Reshaping a nanobody against a Pontibacter helix-turn-helix protein

The surface that this nanobody covered was a patch of helices and adjoining loops on a helix-turn-helix protein from Pontibacter. All the structures and binding changes here were predicted by computation, and none was observed in an experiment.

The target sequence was: MIFVIVSSCSVVKQREELLKALGIKIKEARIAKGLSHVQLASEADIAVSQVWRIETGKVNVTVVTLYAIADALDVSIYELLDSSRRGI

The starting nanobody was: QVQLQESGGGLVQAGGSLRLSCAASGSISSDYLLTWYRQAPGKQREWVATMSDDGELSYASSVEGRFTLSRDNAKNTVYLQMNSLKPEDTAVYYCNLVQDYDDYWGQGTQVTVSS

Here is the predicted structure of the unmutated complex.
């Protein structure tokens, strides 16, 4: 079986848009809970710079970190990901 | 490719005021996180205040109401106005800038508050 490796500007742009959309959802949930960047960082046990990078789409967040953030925000990971999937 | 320079530290009597500056040069982004830390001799570095590019301001409980962040975008400078200074505010103050994928630190400026 031969699998095709596909690389294009469209794929890279979609990944960037996904991470930005996820970051926006995280920021909206944080603000809705009344947390600062520093408070979310403390509750999720990550650096404040990492919260900022996640919210601005500057890092491909790990699944473990995403669960820690979702738990700190008291939201389901599905709610954070649903609009990033549909945010066309 | 960013350099930070803190300034405005010095010796001041208790109850006095100082304004610290964190001036950035180089490739400055419109998206950033800027944080002031301080470290007294023999102590761990302590978070003081944070400003994000969207205007969020956060302060440590020990300085809230006394310290104020502001910025001058034309000069690429963030200020920490420190009022009602106490001897326990004595420390080296550092600014930290996060933008894109990088962290930048200044060399620090000494603040000494005499009783």
């Amino acid at each position: 079986m031969i699998f095709v490796i596909v690389s294009s500007c469209s794929v890279v742009k979609q990944r960037e848009e996904l991470l930005k959309a996820l970051g926006i959802k995280i920021k909206e949930a944080r603000i809705a809970k009344g947390l600062s960047h520093v408070q979310l960082a403390s509750e999720a046990d990550i650096a404040v710079s990492q919260v900022w990078r996640i919210e601005t789409g500057k890092v491909n967040v790990t699944v473990v970190t995403l669960y820690a953030i979702a738990d700190a925000l008291d939201v389901s990971i599905y709610e954070l990901l649903d609009s990033s999937r549909r945010g066309i | 490719q960013v350099q930070l320079q803190e300034s405005g530290g010095g010796l001041v009597q208790a109850g006095g005021s100082l304004r610290l500056s964190c001036a950035a040069s180089g490739s400055i982004s419109s998206d950033y996180l800027l944080t002031w830390y301080r470290q007294a001799p023999g102590k761990q570095r302590e978070w003081v205040a944070t400003m994000s590019d969207d205007g969020e301001l956060s302060y440590a409980s020990s300085v809230e109401g006394r310290f104020t962040l502001s910025r001058d975008n034309a000069k690429n400078t963030v200020y920490l106005q420190m009022n009602s200074l106490k001897p326990e505010d004595t420390a080296v103050y550092y600014c930290n800038l996060v933008q894109d994928y990088d962290d930048y630190w200044g060399q620090g400026t000494q603040v000494t508050v005499s009783s």

Numbering ran sequentially along each chain, without an antibody scheme. On the target, the patch included aromatic W52 and H37, small S36, V38, V48 and S49, and basic K27, R30, R53 and K58. Each design was made from the best so far, the template, and compared with it.

We begin in CDR1 with Y32W, where the binder's tyrosine had hydrogen-bonded through its backbone to target W52. Predicted binding improved greatly, and this became the template. The tryptophan only grazed W52, but binder D31 gained a salt bridge to target K58, L33 traded target V48 for H37, and W47 reached target S36, while E56 lost some contacts. The benefit may have come from a resettling of the interface.

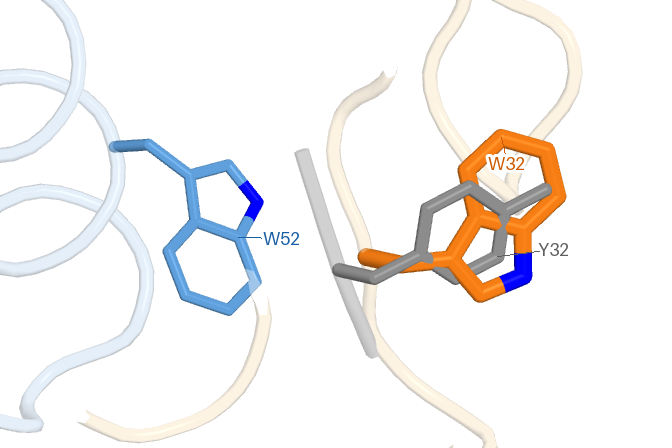
Y32W is shown with target W52, with the old side chain gray, the new one orange and the target blue. Each close-up shows one of several predicted models, with close polar atoms joined by dashes; the text follows the consensus of the predictions, so the two can differ.

In CDR3, D100E lengthened a residue whose backbone bonded to target R53. For this binder, the mutation was about neutral in predicted binding, and the template stayed. The bond persisted, as one might expect when the main chain makes it.

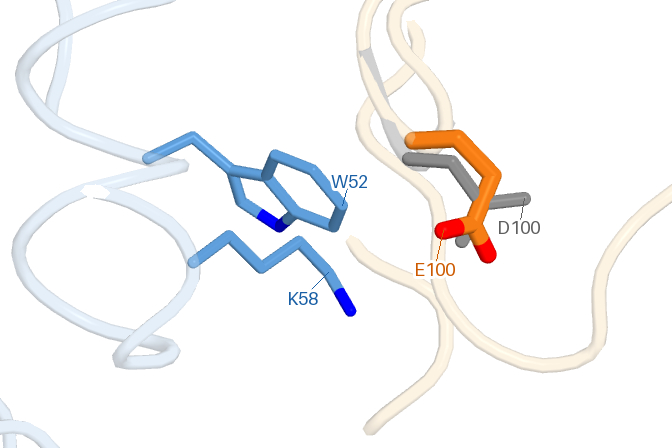
D100E is shown with target W52 and K58.

Then came I28V, D31E and Y101L. Binder I28 had no steady contact, D31 lay against target W52 and paired with K58, and Y101 bonded to R53 and both packed against and bonded to K58. The trio made the nanobody bind better in the model, and all were carried forward. V28 stayed out of contact, E31 kept both interactions, and L101 kept only the backbone bond to R53, while binder W47 left target S36. The tyrosine's hold on K58 seemed dispensable, though no single mutation could be credited.

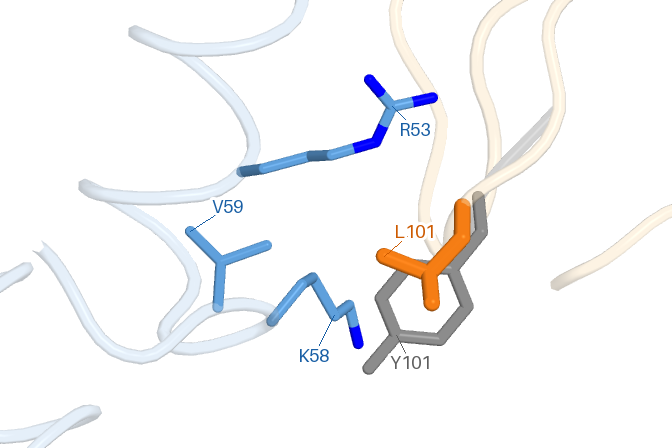
Y101L is shown with target R53, K58 and V59.

S52A and D103E changed a binder serine that brushed target H37 and an aspartate salt-bridged to target R53. The pair appeared beneficial to predicted binding and joined the template. A52 still brushed H37, E103 only skimmed target S49 and R53, and binder W47 regained target S36. With a salt bridge gone, the contacts did not readily explain the gain.

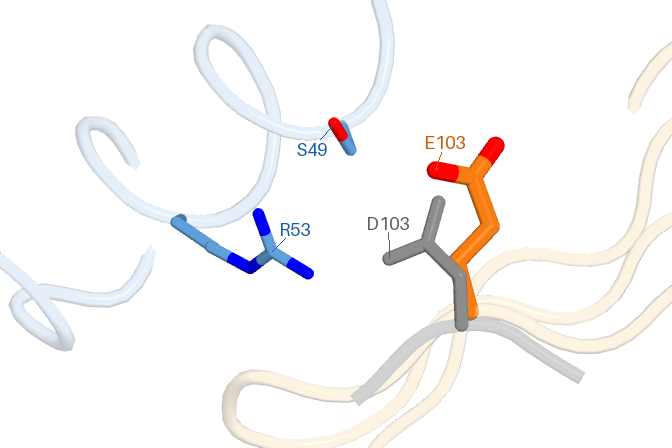
D103E is shown with target S49 and R53.

L33I and T50V altered the binder leucine resting against target H37 and W52, and a threonine at the edge of H37 and V38. Predicted binding went down sharply, and the template stood. The complex could not be modelled reliably. Isoleucine branches closer to the backbone and valine lacks threonine's hydroxyl, so either might have mattered.

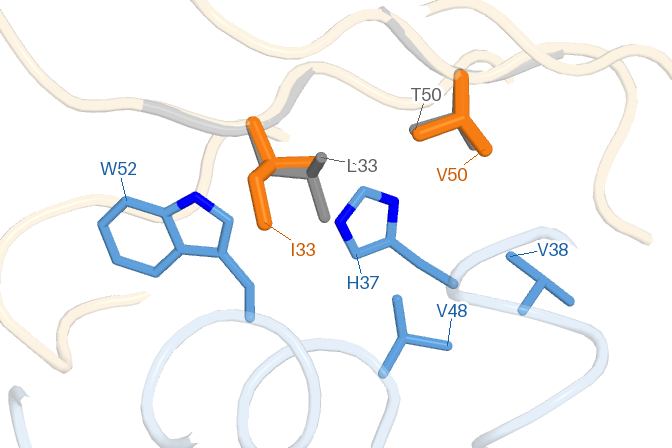
L33I and T50V are laid onto the template's pose, with target H37, V38, V48 and W52.

T50K changed that same threonine alone, beside target H37 and V38. Computed binding suffered badly, with no dependable placement of the nanobody, and the mutation was dropped. A long, positive side chain may have fitted poorly so near a basic surface.

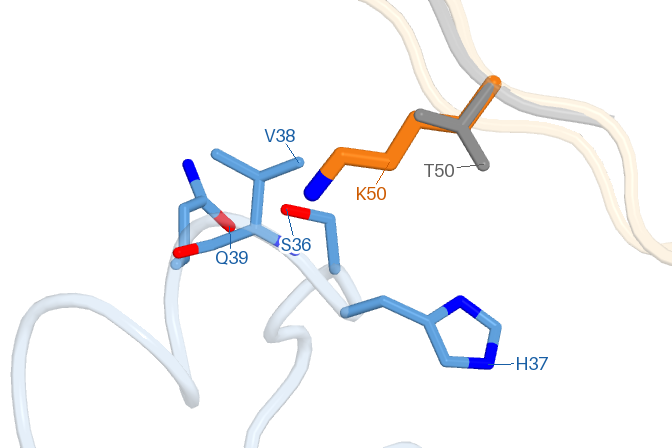
T50K is laid onto the template's pose, with target S36, H37, V38 and Q39.

V98Y enlarged the CDR3 valine seated against target S49 and W52. It strongly hindered predicted binding and was not kept. The tyrosine met S49 and R53 but not W52. Binder L33 lost target H37, W47 lost S36, and E56 swapped K27 for H37. The ring was probably too large, shifting the whole nanobody.

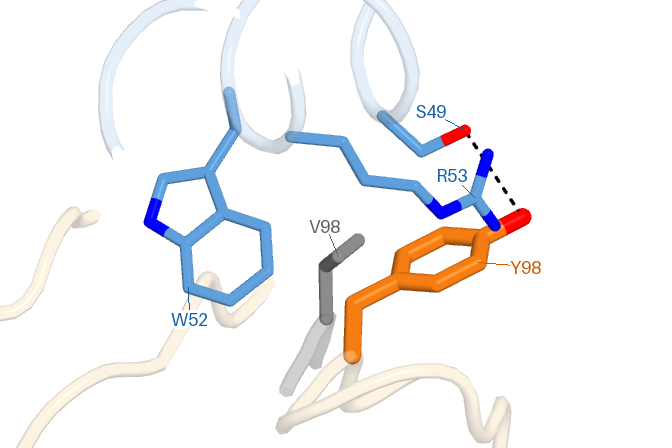
V98Y is shown with target S49, W52 and R53.

L33E, S58T and E103P combined the leucine on target H37 and W52 with two lightly engaged binder residues, S58 near target S36 and E103 near S49 and R53. The model had this design binding far worse, with no trustworthy pose, and it was set aside. A charge against two rings was one plausible cost, and proline's constraint on CDR3 another.

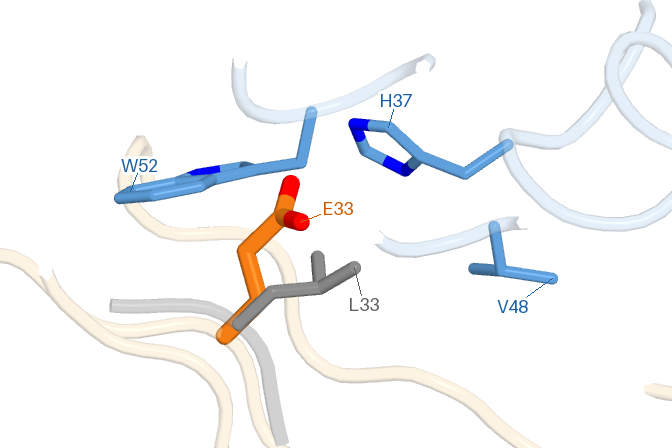
L33E is laid onto the template's pose, with target H37, V48 and W52.

W32P and D54E replaced the tryptophan grazing target W52 and the CDR2 aspartate paired with target K27. They appeared highly detrimental to predicted binding, so the template remained. E54 kept its bridge, and binder D53 and D100 gained bridges to target K27 and K58. But P32 made no steady contact, binder E31 lost both W52 and K58, and E56 lost K27. Proline may have distorted CDR1, though it was not tested alone.

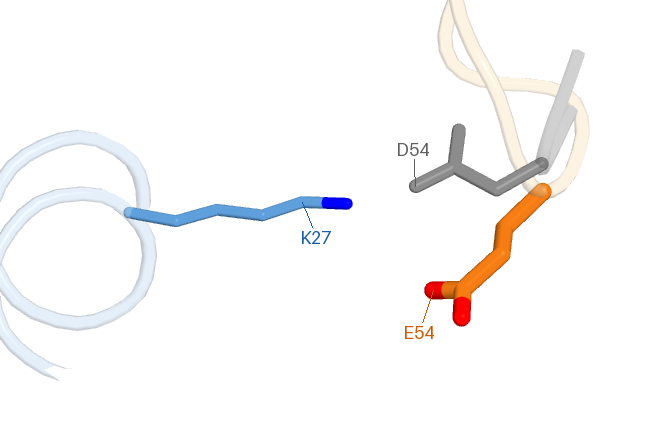
D54E is shown with target K27.

L33V, D100G and D102R changed the leucine on target H37 and W52 and two aspartates whose backbones bonded to target R53. Predicted binding fell steeply, no convincing complex emerged, and none was retained. Shorter reach, a looser loop and repulsion from R53 were all possible causes.

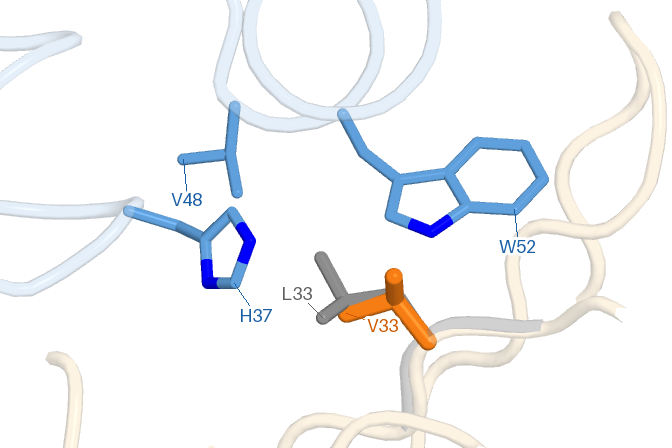
L33V is laid onto the template's pose, with target H37, V48 and W52.

L33G simply removed the side chain lying against target H37 and W52. Modelled binding suffered severely, the pose became uncertain, and leucine stayed. This isolated the position, suggesting that its packing against the two rings helped anchor the nanobody.

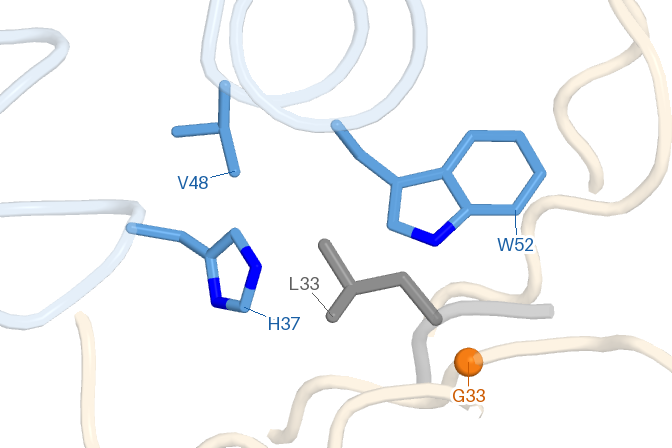
L33G is laid onto the template's pose, with target H37, V48 and W52.

D54P replaced the binder aspartate paired with target K27. It hindered predicted binding and was discarded. Proline made no lasting contact, so the lost charge pair was a likely cost, perhaps along with a stiffer CDR2.

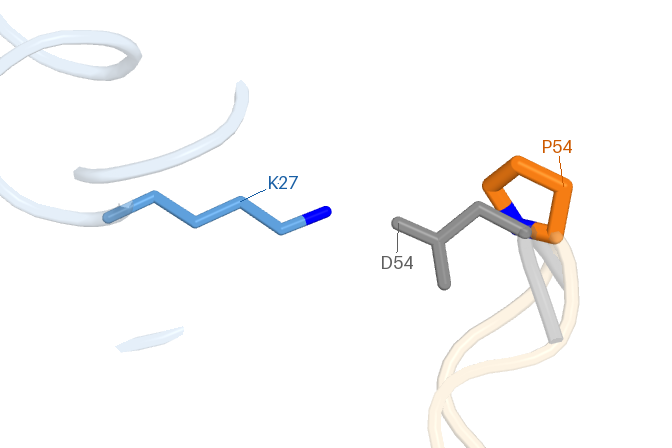
D54P is shown with target K27.

E31Q, Q99M and E103L altered the glutamate on target W52 and K58, a glutamine brushing W52, and the glutamate skimming S49 and R53. Together they made the nanobody bind worse in the prediction and were not adopted. Q31 still lay on W52 but held K58 by just a hydrogen bond, while M99 and L103 remained marginal. Losing two acids near a basic surface may have outweighed a new bridge from binder D100 to target K58.

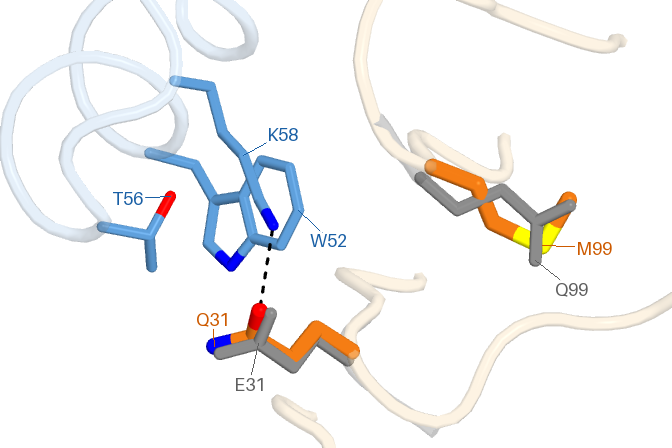
E31Q and Q99M are shown with target W52, T56 and K58.

L33T and L101F changed two binder leucines, one against target H37 and W52, the other bonded through its backbone to R53. The pair appeared very damaging to predicted binding, gave no reliable pose, and was rejected. Since position 101 had earlier held an aromatic residue, the small, polar threonine was the likelier cause.

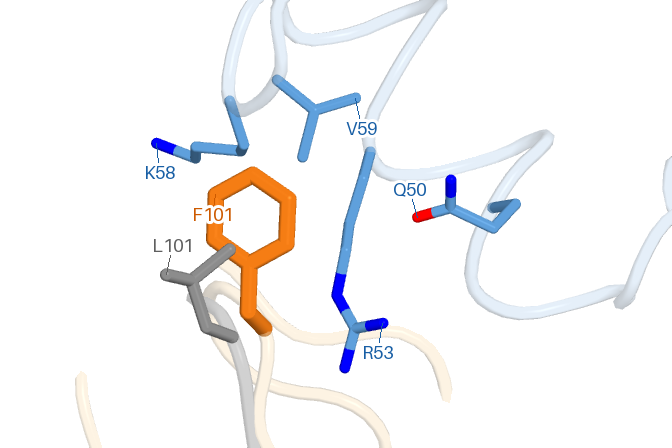
L101F is laid onto the template's pose, with target Q50, R53, K58 and V59.

L33F, S58A and D100R changed the leucine on target H37 and W52, the serine near S36, and an aspartate bonded to R53. Computed binding dropped heavily, leaving the pose unresolved and the template unchanged. Phenylalanine may have crowded the rings, or arginine may have been repelled by target R53 and K58.

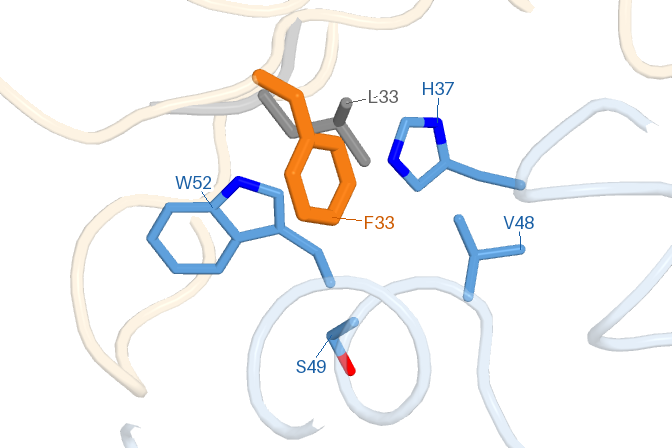
L33F is laid onto the template's pose, with target H37, V48, S49 and W52.

E56Q, Q99I and E103L altered the glutamate bridging target K27 and R30, plus the binder's light contacts with W52 and with S49 and R53. Predicted binding suffered greatly, and the template held. Q56 had only a hydrogen bond to R30, I99 and L103 stayed peripheral, and binder W47 lost target S36. Giving up the double salt bridge was the likeliest cost, though it was not isolated.

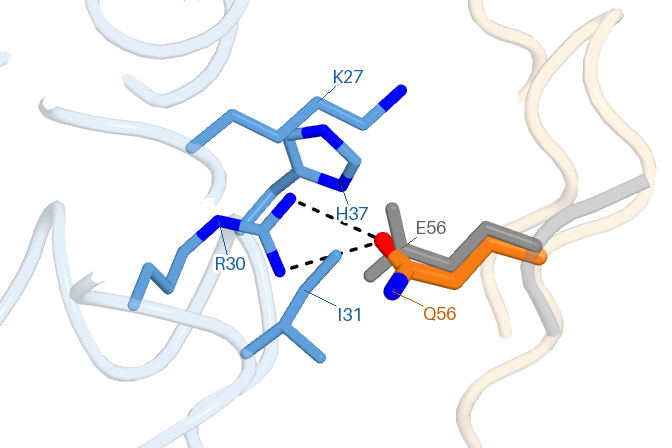
E56Q is shown with target K27, R30, I31 and H37.

E31W, D54W and L101Q replaced the acid on target W52 and K58, the acid paired with K27, and the leucine bonded to R53. They hindered predicted binding severely and were dropped. No credible complex formed, perhaps because bulky neutral rings had replaced the partners of two target lysines.

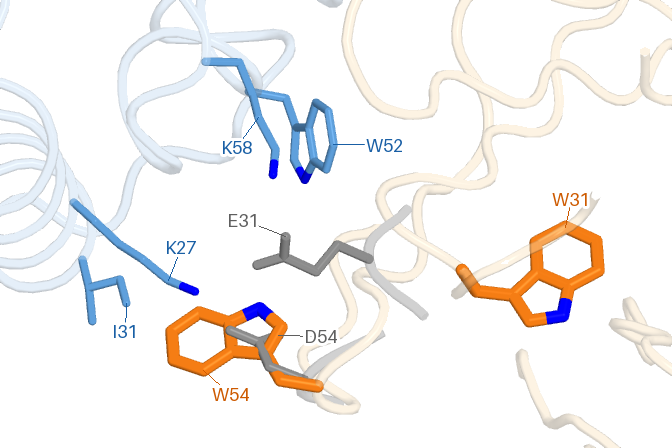
D54W and E31W are laid onto the template's pose, with target K27, I31, W52 and K58.

V98I added one carbon to the valine against target S49 and W52. The nanobody was predicted to bind about the same, so valine stayed. Isoleucine kept both contacts and also reached target V48. There seemed to be room for modest growth, though not for tyrosine.

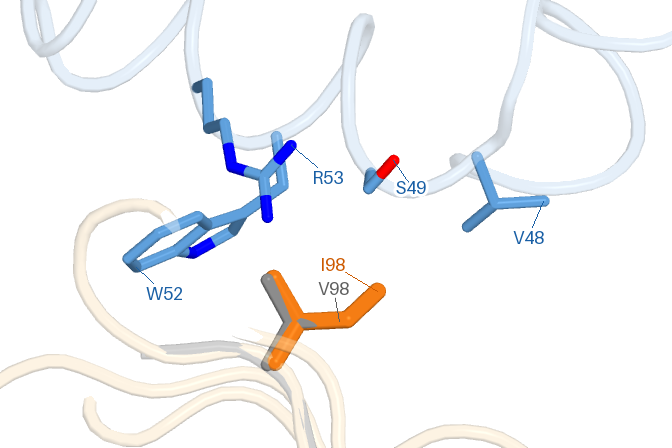
V98I is shown with target V48, S49, W52 and R53.

E103R reversed the charge of the binder residue skimming target S49 and R53. It appeared strongly detrimental to predicted binding and was not kept. No dependable pose remained, plausibly because the arginine was repelled by R53 even from so marginal a position.

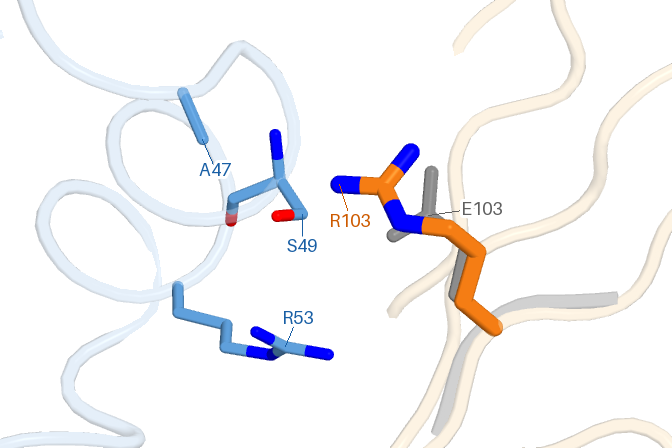
E103R is laid onto the template's pose, with target A47, S49 and R53.

The best design overall thus carried I28V, D31E, Y32W, S52A, Y101L and D103E. It was predicted to bind far better than the start, with a confidently modelled interface.

Its sequence was: QVQLQESGGGLVQAGGSLRLSCAASGSVSSEWLLTWYRQAPGKQREWVATMADDGELSYASSVEGRFTLSRDNAKNTVYLQMNSLKPEDTAVYYCNLVQDLDEYWGQGTQVTVSS

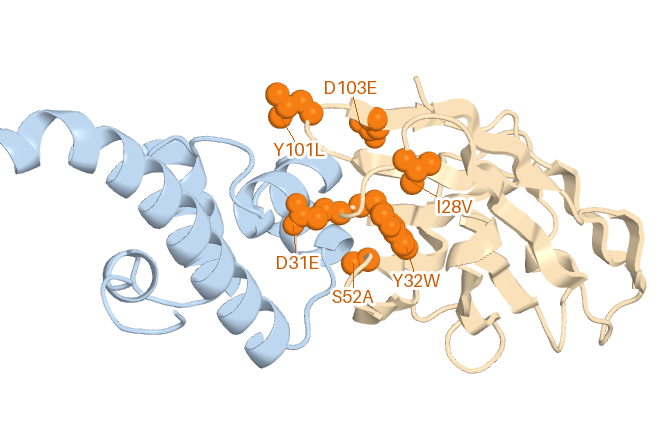
The whole final complex is shown with the target pale blue, the binder pale orange and the side chains that differ from the start as orange spheres.

So what did this target want? The predictions favored a hydrophobic center, with binder L33 against target H37 and W52, valine or isoleucine at 98 against S49 and W52, and framework W47 against S36 and V38. Tryptophan was preferred to tyrosine at binder position 32, despite little direct contact. Around that center they favored acids, with binder E31 facing target K58, D54 facing K27, and E56 facing both K27 and R30. Binder residues 100 to 102 held target R53 through their backbones, and some side-chain variation was tolerated at 100 and 101.

The predictions argued against tyrosine at binder position 98, lysine at 50, arginine near target R53, and neutralizing the salt-bridging acids. Every design that replaced binder L33 also fared far worse, though only glycine was tested there alone.